Researcher: The target is the bacterial small ribosomal subunit protein bS6: MRNYEIMFIVRPTLGEDEVKKVVKDFSDIITKNGGKVTKEENMGQRELAYEIKDFKSGYYFVFEVEAKDNKAIKEFDRLALINNDIVRHLITKVEE

The starting nanobody, numbered sequentially along its chain, is: EVQLVESGGGLVQAGGSLRLSCVASGISISSLYMAWYRQPPGNERDWVATILKKGTGYADSVKGRFTVSRDNAKNTLYLQMNSLEPEDTATYYCWDFTNQIWGQGTLVTVSS

Computed backbone of the complex, before any changes:
């Protein structure tokens, strides 16, 4: 069993309902691909470390993810890279 | 006041190793999401490594050579850098995602 933590940033120009939909869609990507989101953290709106895609801030979320393999993480990564609402994402793995 | 102070930079030959430290004051690092970034001369800051609650992640260019870790007792984030290359020459910064704070940076110069 593998444990991951994913931080991702939703662009700041979306309304609250739009942000919730993005977060739900990416949670569903994990569960549809054999993972489990064991915890979701909403960190709120925060500044970026540097400007990305002309944004200086965004809505930060962290998923804790449990999975048997990397299928869910690879699909999350692929879809986040092409989604215009995701400013950036960072995938970390818990090592033993 | 919350501050991050980097240290451990210096001049090192290619193939060498350095360990960078980022000491936090005014807050415990055990609850922080943190990262290392670097700014090569004349370039923008690039992401190097991130540590969240327990997970770590690395840029492809440093994976296998760099290790991020924290020592909660010393309130310090570390970046262990092995097999250094001239392309690793940069000012290295620690970043606190939680409080949105940069350290002042520490210069690493890797000579061939």
């Amino acid at each position: 069993m593998r444990n991951y933590e994913i931080m991702f940033i939703v662009r700041p120009t979306l309304g609250e309902d739009e942000v919730k939909k993005v977060v739900k869609d990416f949670s569903d990507i994990i569960t549809k691909n054999g993972g489990k989101v064991t915890k979701e953290e909403n960190m709120g709106q925060r500044e970026l470390a540097y400007e990305i895609k002309d944004f200086k801030s965004g809505y930060y979320f962290v998923f804790e993810v449990e999975a048997k393999d990397n299928k869910a993480i690879k699909e999350f990564d692929r879809l986040a890279l092409i989604n215009n609402d995701i400013v950036r994402h960072l995938i970390t793995k818990v090592e033993e | 006041e919350v501050q991050l102070v980097e240290s451990g930079g210096g001049l090192v030959q290619a193939g060498g190793s350095l360990r960078l430290s980022c000491v936090a004051s005014g807050i415990s690092i055990s609850s922080l999401y943190m990262a290392w970034y670097r700014q090569p001369p004349g370039n923008e800051r690039d992401w190097v490594a991130t540590i969240l609650k327990k997970g770590t992640g690395y840029a492809d260019s440093v994976k296998g050579r760099f290790t991020v870790s924290r020592d909660n007792a010393k309130n310090t984030l570390y970046l262990q850098m092995n097999s250094l290359e001239p392309e690793d020459t940069a000012t290295y910064y620690c970043w606190d995602f939680t409080n949105q704070i940069w350290g002042q940076g520490t210069l690493v110069t890797v000579s061939s």

All structures and effects here come from computation, and none from experiment.

The first design pairs p.Phe97Asp with p.Gln100Tyr in CDR3. What do they change?

Modeller: In the parent sequence, Phe97 rests against the target's Met7 and Leu90, while Gln100 lies along its Arg46 and Glu47, hydrogen bonding to the Glu47 backbone. The design comes out behind in the prediction. Both new residues hydrogen bond to Arg46, but the hydrophobic contacts at position 97 disappear, and the binder's Tyr33 loses some packing. Polar bonds may be poor compensation for that, though the mutations cannot be judged separately.

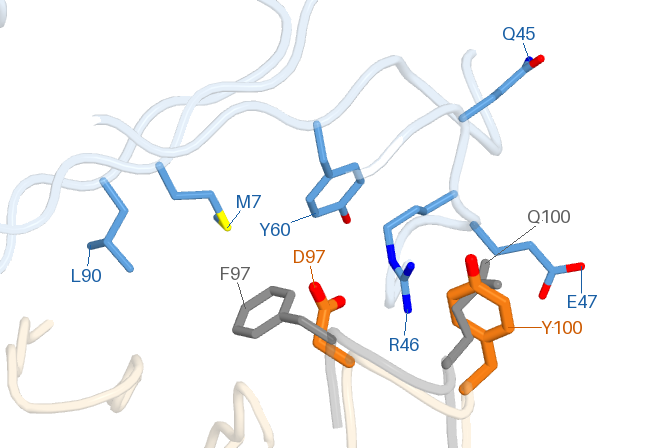
Mutations p.Phe97Asp and p.Gln100Tyr near target Met7, Arg46, Glu47 and Leu90, with old side chains gray, new ones orange and target residues blue. Each close-up shows one of several predicted models, with close polar atoms joined by dashes; the text follows the consensus of the predictions, so the two can differ.

Researcher: What about p.Leu52Phe with p.Gly57Asp, in CDR2?

Modeller: Leu52 sits against Glu5, Met7 and Thr92 on the target's strands, and Gly57 only grazes its Ile91 and Thr92. By the model, this design is far less likely to bind. It has no reliable placement on the target, so crowding by either larger side chain is only a guess.

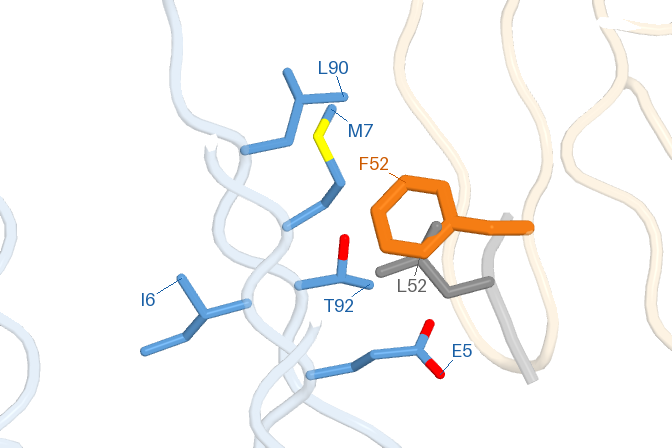
Mutation p.Leu52Phe beside target Glu5, Met7 and Thr92.

Researcher: And p.Leu52Met with p.Asn99Gln?

Modeller: The same leucine changes, along with CDR3's Asn99, which has no lasting contact with the target. The pair comes out far behind in the prediction. Met52 keeps the leucine's partners and adds target Leu90, and Gln99 stays unengaged. Elsewhere, binder Lys54 gains a salt bridge to target Glu64, but Tyr33 loses its hold on target Glu41 and Trp47 leaves target Arg88. Those losses may outweigh the gains.

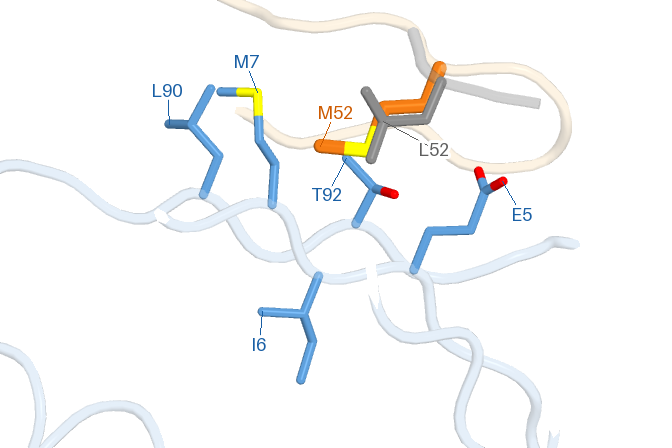
Mutation p.Leu52Met among target Glu5, Met7, Leu90 and Thr92.

Researcher: What does p.Tyr33Glu do in CDR1?

Modeller: Tyr33 covers the target's Met7, Glu41, Met43 and Val62 and hydrogen bonds to Glu41. With glutamate there, the nanobody is much less likely to bind, by the model. Glu33 finds a hydrogen bond to target Tyr60 but gives up the ring's packing. A negative charge probably suits neither the hydrophobic patch nor the nearby Glu41.

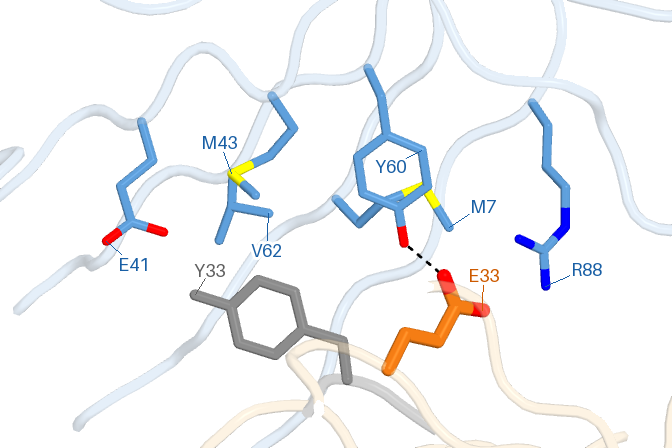
Mutation p.Tyr33Glu near target Met7, Glu41, Met43 and Tyr60.

Researcher: How does p.Leu52Met fare alone?

Modeller: It replaces the leucine lying against target Glu5, Met7 and Thr92, and the prediction puts it behind. Met52 holds those contacts and reaches target Val62, but neighboring binder Lys53 loses its backbone hydrogen bond to Glu5 and its salt bridge to Glu64. Leucine's compact, branched shape may seat the loop better.

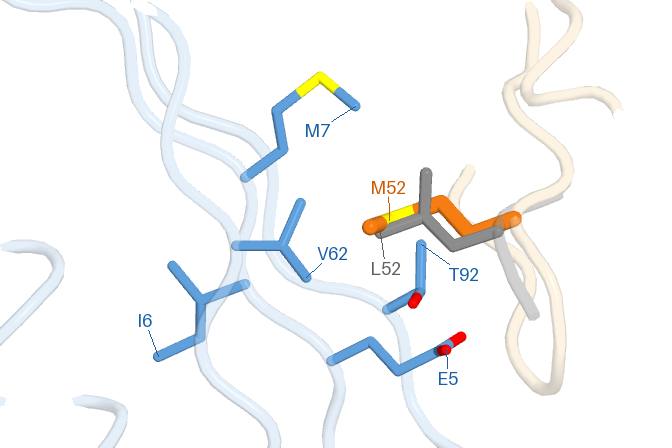
Mutation p.Leu52Met beside target Glu5, Met7, Val62 and Thr92.

Researcher: What happens with p.Trp95Ile?

Modeller: Trp95, in CDR3, leans on Ala49 in a target loop. This design comes out well behind in the prediction. Ile95 makes no consistent contact, the binder's Tyr37 also loses Ala49, and Tyr33 loses packing against target Met7 and Glu41. The large ring seems to support its neighbors as well as touching the target.

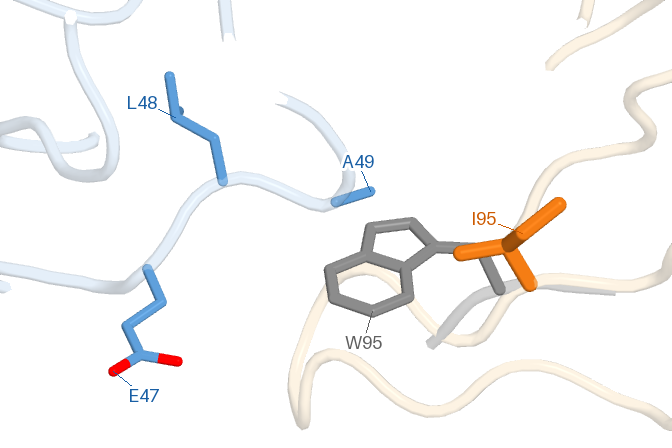
Mutation p.Trp95Ile near target Leu48 and Ala49.

Researcher: And p.Phe97Leu?

Modeller: Phe97 contacts the target's Met7 and Leu90. The design comes out about level in the prediction, so the parent sequence stays. Leu97 keeps Met7 and trades Leu90 for Met43 and Tyr60, suggesting that this patch accepts a hydrophobic side chain without needing a ring.

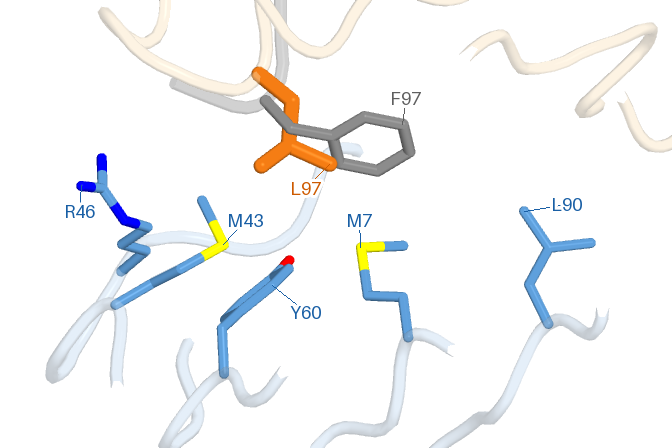
Mutation p.Phe97Leu among target Met7, Met43, Tyr60 and Leu90.

Researcher: What about p.Tyr33Phe?

Modeller: That removes just the hydroxyl from the tyrosine that bonds to target Glu41 and covers Met7, Met43 and Val62. By the model, binding becomes far less likely. Phe33 retains Met43 and Val62 but loses Glu41 and Met7. The hydroxyl probably both supplies a hydrogen bond and positions the ring.

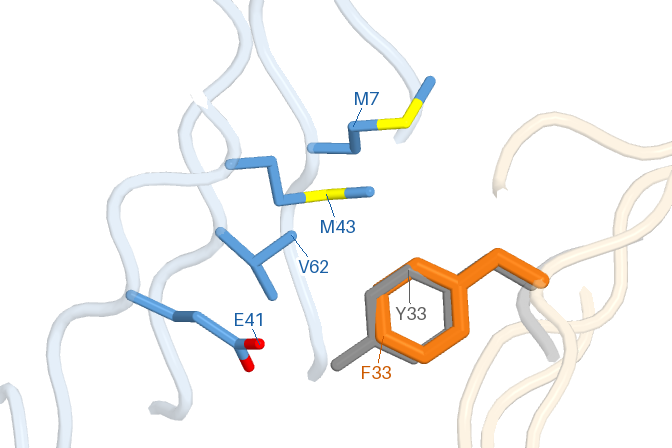
Mutation p.Tyr33Phe facing target Met7, Glu41, Met43 and Val62.

Researcher: How does p.Lys54Thr do in CDR2?

Modeller: Lys54 hydrogen bonds through its backbone to target Glu5 and lies against Val94. The design falls far behind in the prediction, with no dependable binding orientation. A beta-branched threonine might distort the turn, or the positive charge might be missed near the target's glutamates, but there are no contacts to decide from.

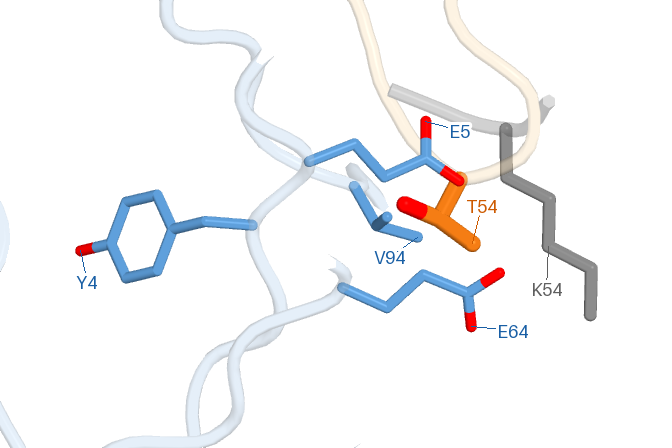
Mutation p.Lys54Thr, laid onto the parent's pose, near target Glu5, Glu64 and Val94.

Researcher: And p.Thr56Ser, in the same loop?

Modeller: Thr56 forms a backbone-to-backbone hydrogen bond with target Lys93. The serine version is less likely to bind, by the model. Ser56 merely brushes Thr92 and Lys93, without that bond, and binder Phe97 loses target Leu90. The smaller side chain may hold the backbone less well in a strand-pairing shape.

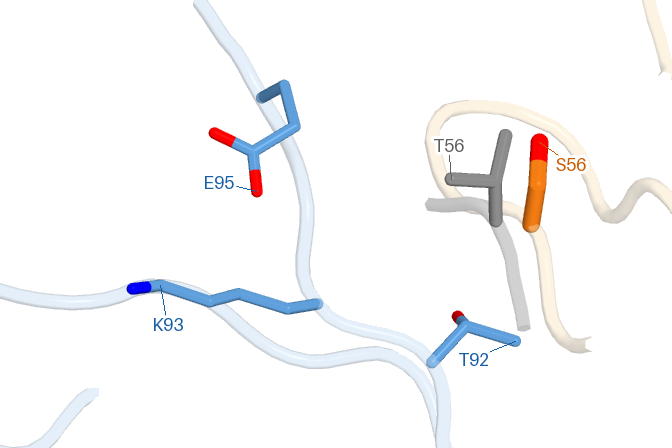
Mutation p.Thr56Ser alongside target Thr92 and Lys93.

Researcher: What comes of p.Lys53His with p.Thr98Asn?

Modeller: In CDR2, Lys53 has a backbone bond to target Glu5 and a salt bridge to Glu64, but sits near the like-charged Lys39. In CDR3, Thr98 has a backbone bond to target Arg46. The design comes out ahead in the prediction and becomes the parent sequence. His53 and Asn98 keep those backbone bonds. The salt bridge goes, as does binder Phe97's contact with Leu90, but so does the repulsion from Lys39. That relief could explain the gain, although neither mutation can be credited alone.

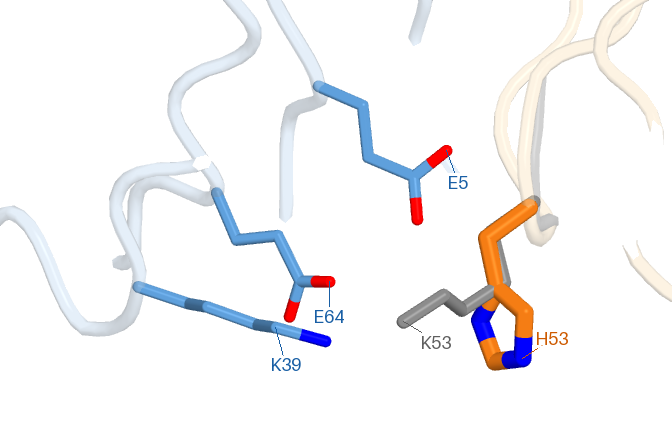
Mutation p.Lys53His near target Glu5, Lys39 and Glu64.

Researcher: On that parent sequence, what does p.Tyr33Gln do?

Modeller: Tyr33 still spans target Met7, Met43 and Val62 and bonds to Glu41. The prediction places this design behind. Gln33 keeps the hydrogen bond and both methionines, and binder His53 also bonds to Glu41, but the packing on Val62 and Glu41 is gone. The setback is milder than with phenylalanine or glutamate, suggesting that the hydrogen bond matters greatly and the ring adds to it.

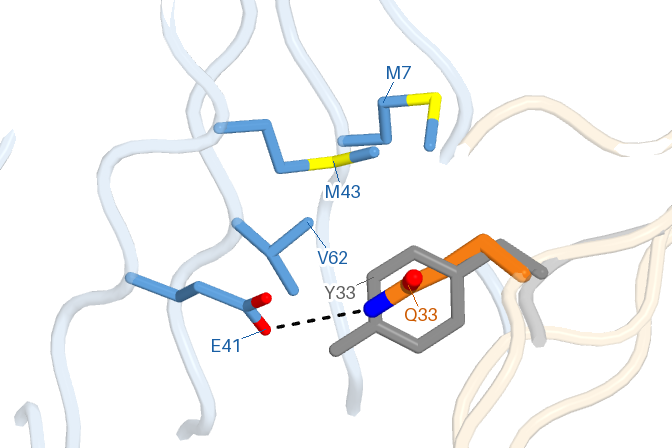
Mutation p.Tyr33Gln facing target Met7, Glu41, Met43 and Val62.

Researcher: What about p.Leu52Trp with p.Phe97Lys?

Modeller: Leu52 meets target Glu5, Met7 and Thr92, and Phe97 now meets Met7 and Tyr60. This design is far less likely to bind, by the model, and settles into no trustworthy complex. Extra bulk at 52 or charge on the hydrophobic patch at 97 could be responsible.

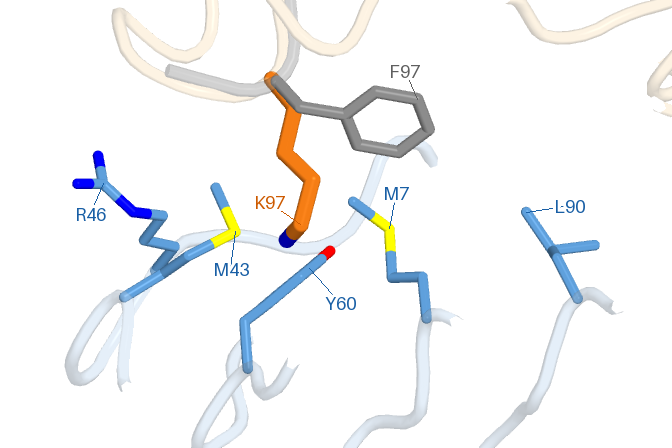
Mutation p.Phe97Lys, laid onto the parent's pose, near target Met7, Met43 and Tyr60.

Researcher: And p.Tyr33Phe with p.Phe97Lys?

Modeller: Both original rings touch target Met7, with Tyr33 also bonding to Glu41 and Phe97 reaching Tyr60. The combination comes out far behind in the prediction, and its placement is uncertain. Removing the hydroxyl was already costly by itself, so the lysine's share is unknown.

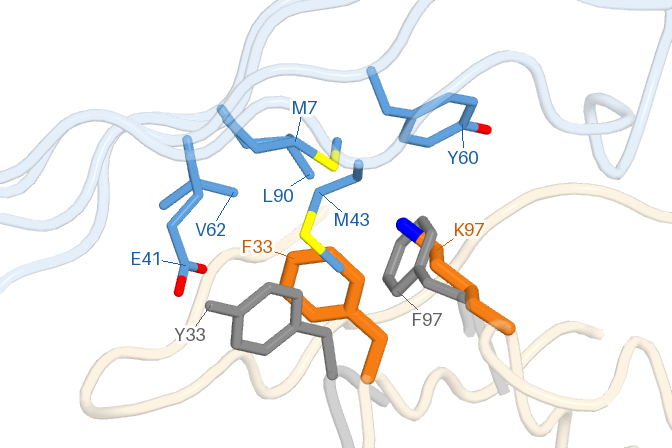
Mutations p.Tyr33Phe and p.Phe97Lys around target Met7, Glu41 and Tyr60.

Researcher: How about p.Tyr33His with p.Gly55His?

Modeller: These replace the tyrosine bonded to target Glu41 and a CDR2 glycine whose backbone bonds to target Glu5. The model makes binding much less likely and offers no convincing arrangement. Histidine may be too short at 33, or the turn may need glycine's flexibility at 55.

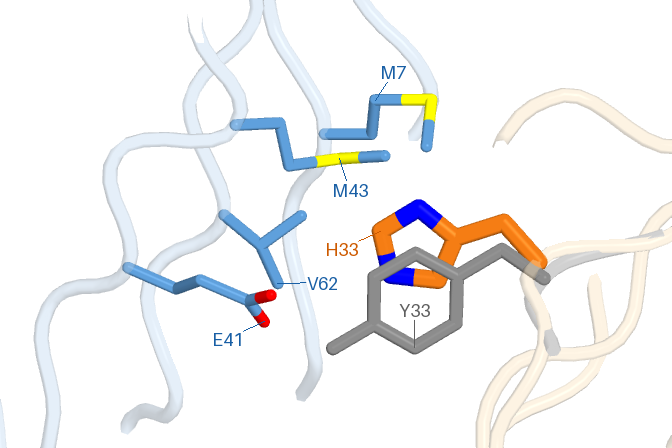
Mutation p.Tyr33His, laid onto the parent's pose, near target Met7, Glu41 and Met43.

Researcher: What does p.Thr56Lys do?

Modeller: Thr56 pairs its backbone with that of target Lys93. The design is more likely to bind, by the model, and is the new parent sequence. Lys56 preserves the pairing, unlike serine. No new contact explains the gain, though attraction to the target's nearby Glu95 is conceivable.

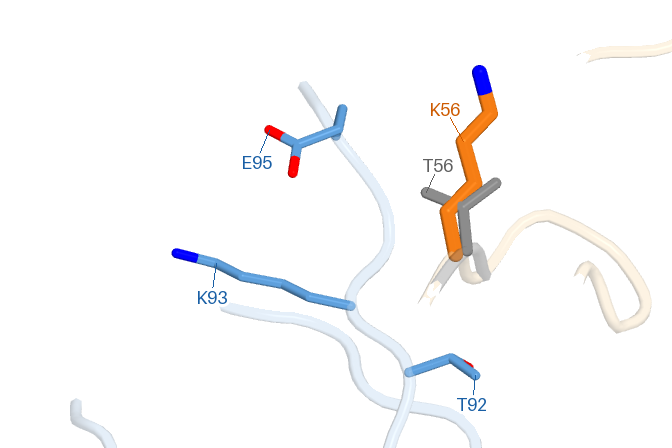
Mutation p.Thr56Lys alongside target Thr92, Lys93 and Glu95.

Researcher: And p.Phe97Ile?

Modeller: Phe97 lies against target Met7 and Tyr60. The prediction is essentially unchanged, and the mutation is not carried forward. Ile97 keeps both contacts, although binder Trp95 loses touch with target Leu48. As with leucine, an aliphatic side chain seems sufficient.

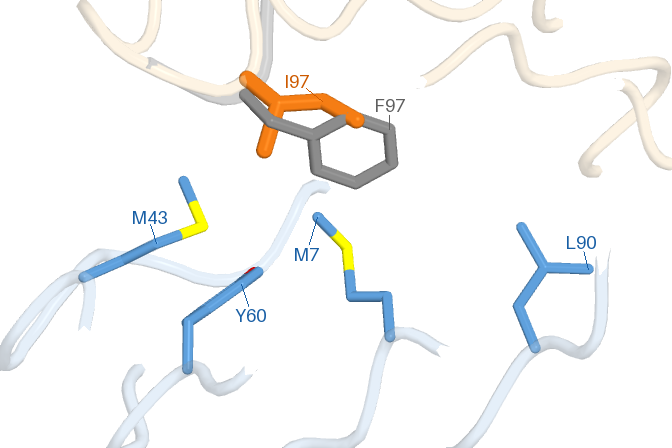
Mutation p.Phe97Ile near target Met7, Met43, Tyr60 and Leu90.

Researcher: What happens with p.Gln100Gly?

Modeller: Gln100 runs along target Arg46 and Glu47 and bonds to the Glu47 backbone. This design comes out ahead in the prediction and takes over as the parent sequence. Gly100 hardly reaches Glu47, but binder Phe97 regains target Leu90. Glycine may let CDR3 settle better onto the hydrophobic patch, repaying the lost bond.

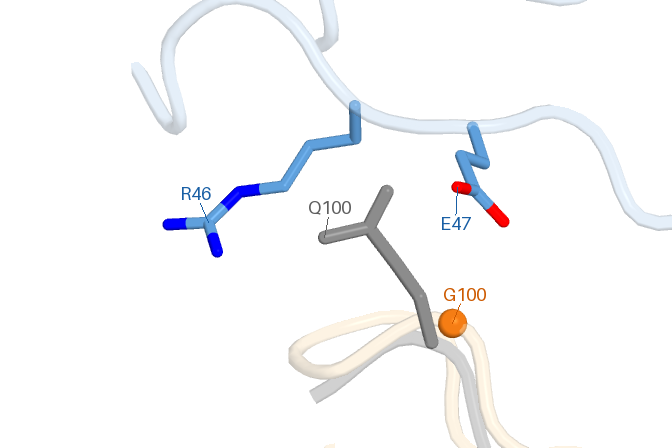
Mutation p.Gln100Gly beside target Arg46 and Glu47.

Researcher: What about p.Asn98Met with p.Gly100Arg?

Modeller: Asn98 has a backbone bond to target Arg46, and Gly100 just skims Glu47. By the model, the pair is far less likely to bind. Met98 contacts target Met43 and Arg100 forms a salt bridge with Glu47, but the bond to Arg46 is lost. The long side chains may shift the loop, and either could be to blame.

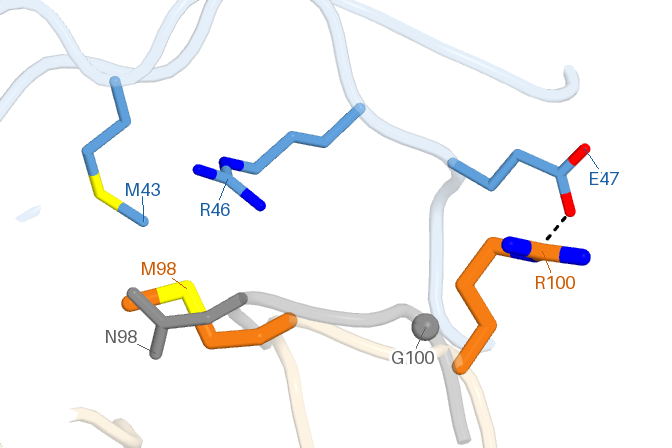
Mutations p.Asn98Met and p.Gly100Arg near target Met43, Arg46 and Glu47.

Researcher: Which design is best overall?

Modeller: The one carrying p.Lys53His, p.Thr56Lys, p.Thr98Asn and p.Gln100Gly. It comes out far ahead of the start in the prediction, with a confidently modelled interface, though whether it really binds is unknown. Its sequence is: EVQLVESGGGLVQAGGSLRLSCVASGISISSLYMAWYRQPPGNERDWVATILHKGKGYADSVKGRFTVSRDNAKNTLYLQMNSLEPEDTATYYCWDFNNGIWGQGTLVTVSS

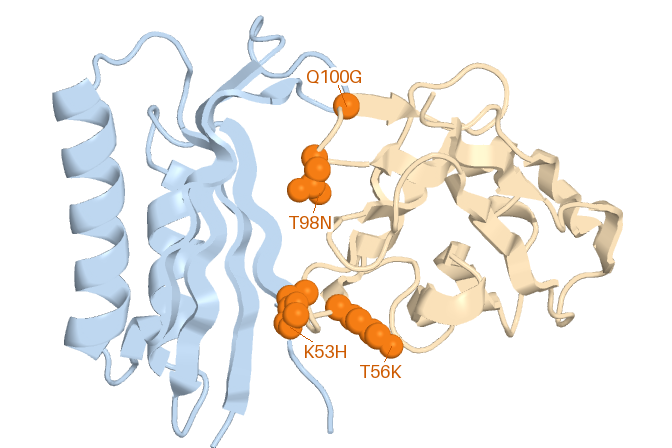
The final complex, with the target pale blue, the binder pale orange and side chains that differ from the start as orange spheres.

Researcher: What does this target want from a binder?

Modeller: The predictions favor hydrophobic cover over the target's Met7, Met43, Tyr60, Val62 and Leu90, edged with hydrogen bonds. On the binder, that means tyrosine at 33 to cover the patch and reach Glu41, leucine at 52, and phenylalanine, leucine or isoleucine at 97. Trp95, with framework Tyr37 and Trp102, meets the target loop around Ala49, while framework Trp47 covers Arg88 and Leu90.

They also favor keeping the backbone bonds from binder positions 53 to 55 to target Glu5, from 56 to Lys93, and from 98 to Arg46. Lysine suits 54 and 56, His53 and Asn98 do well as a pair, and glycine suits 100.

The changes to avoid, by the model, are losing the hydroxyl at 33, shrinking Trp95, and putting threonine at 54, serine at 56 or methionine at 52. Charge at 97 and aromatics at 52 look unfavorable too, though they appear only in combinations. A new salt bridge is no assurance of a better prediction when existing packing or backbone bonds are lost.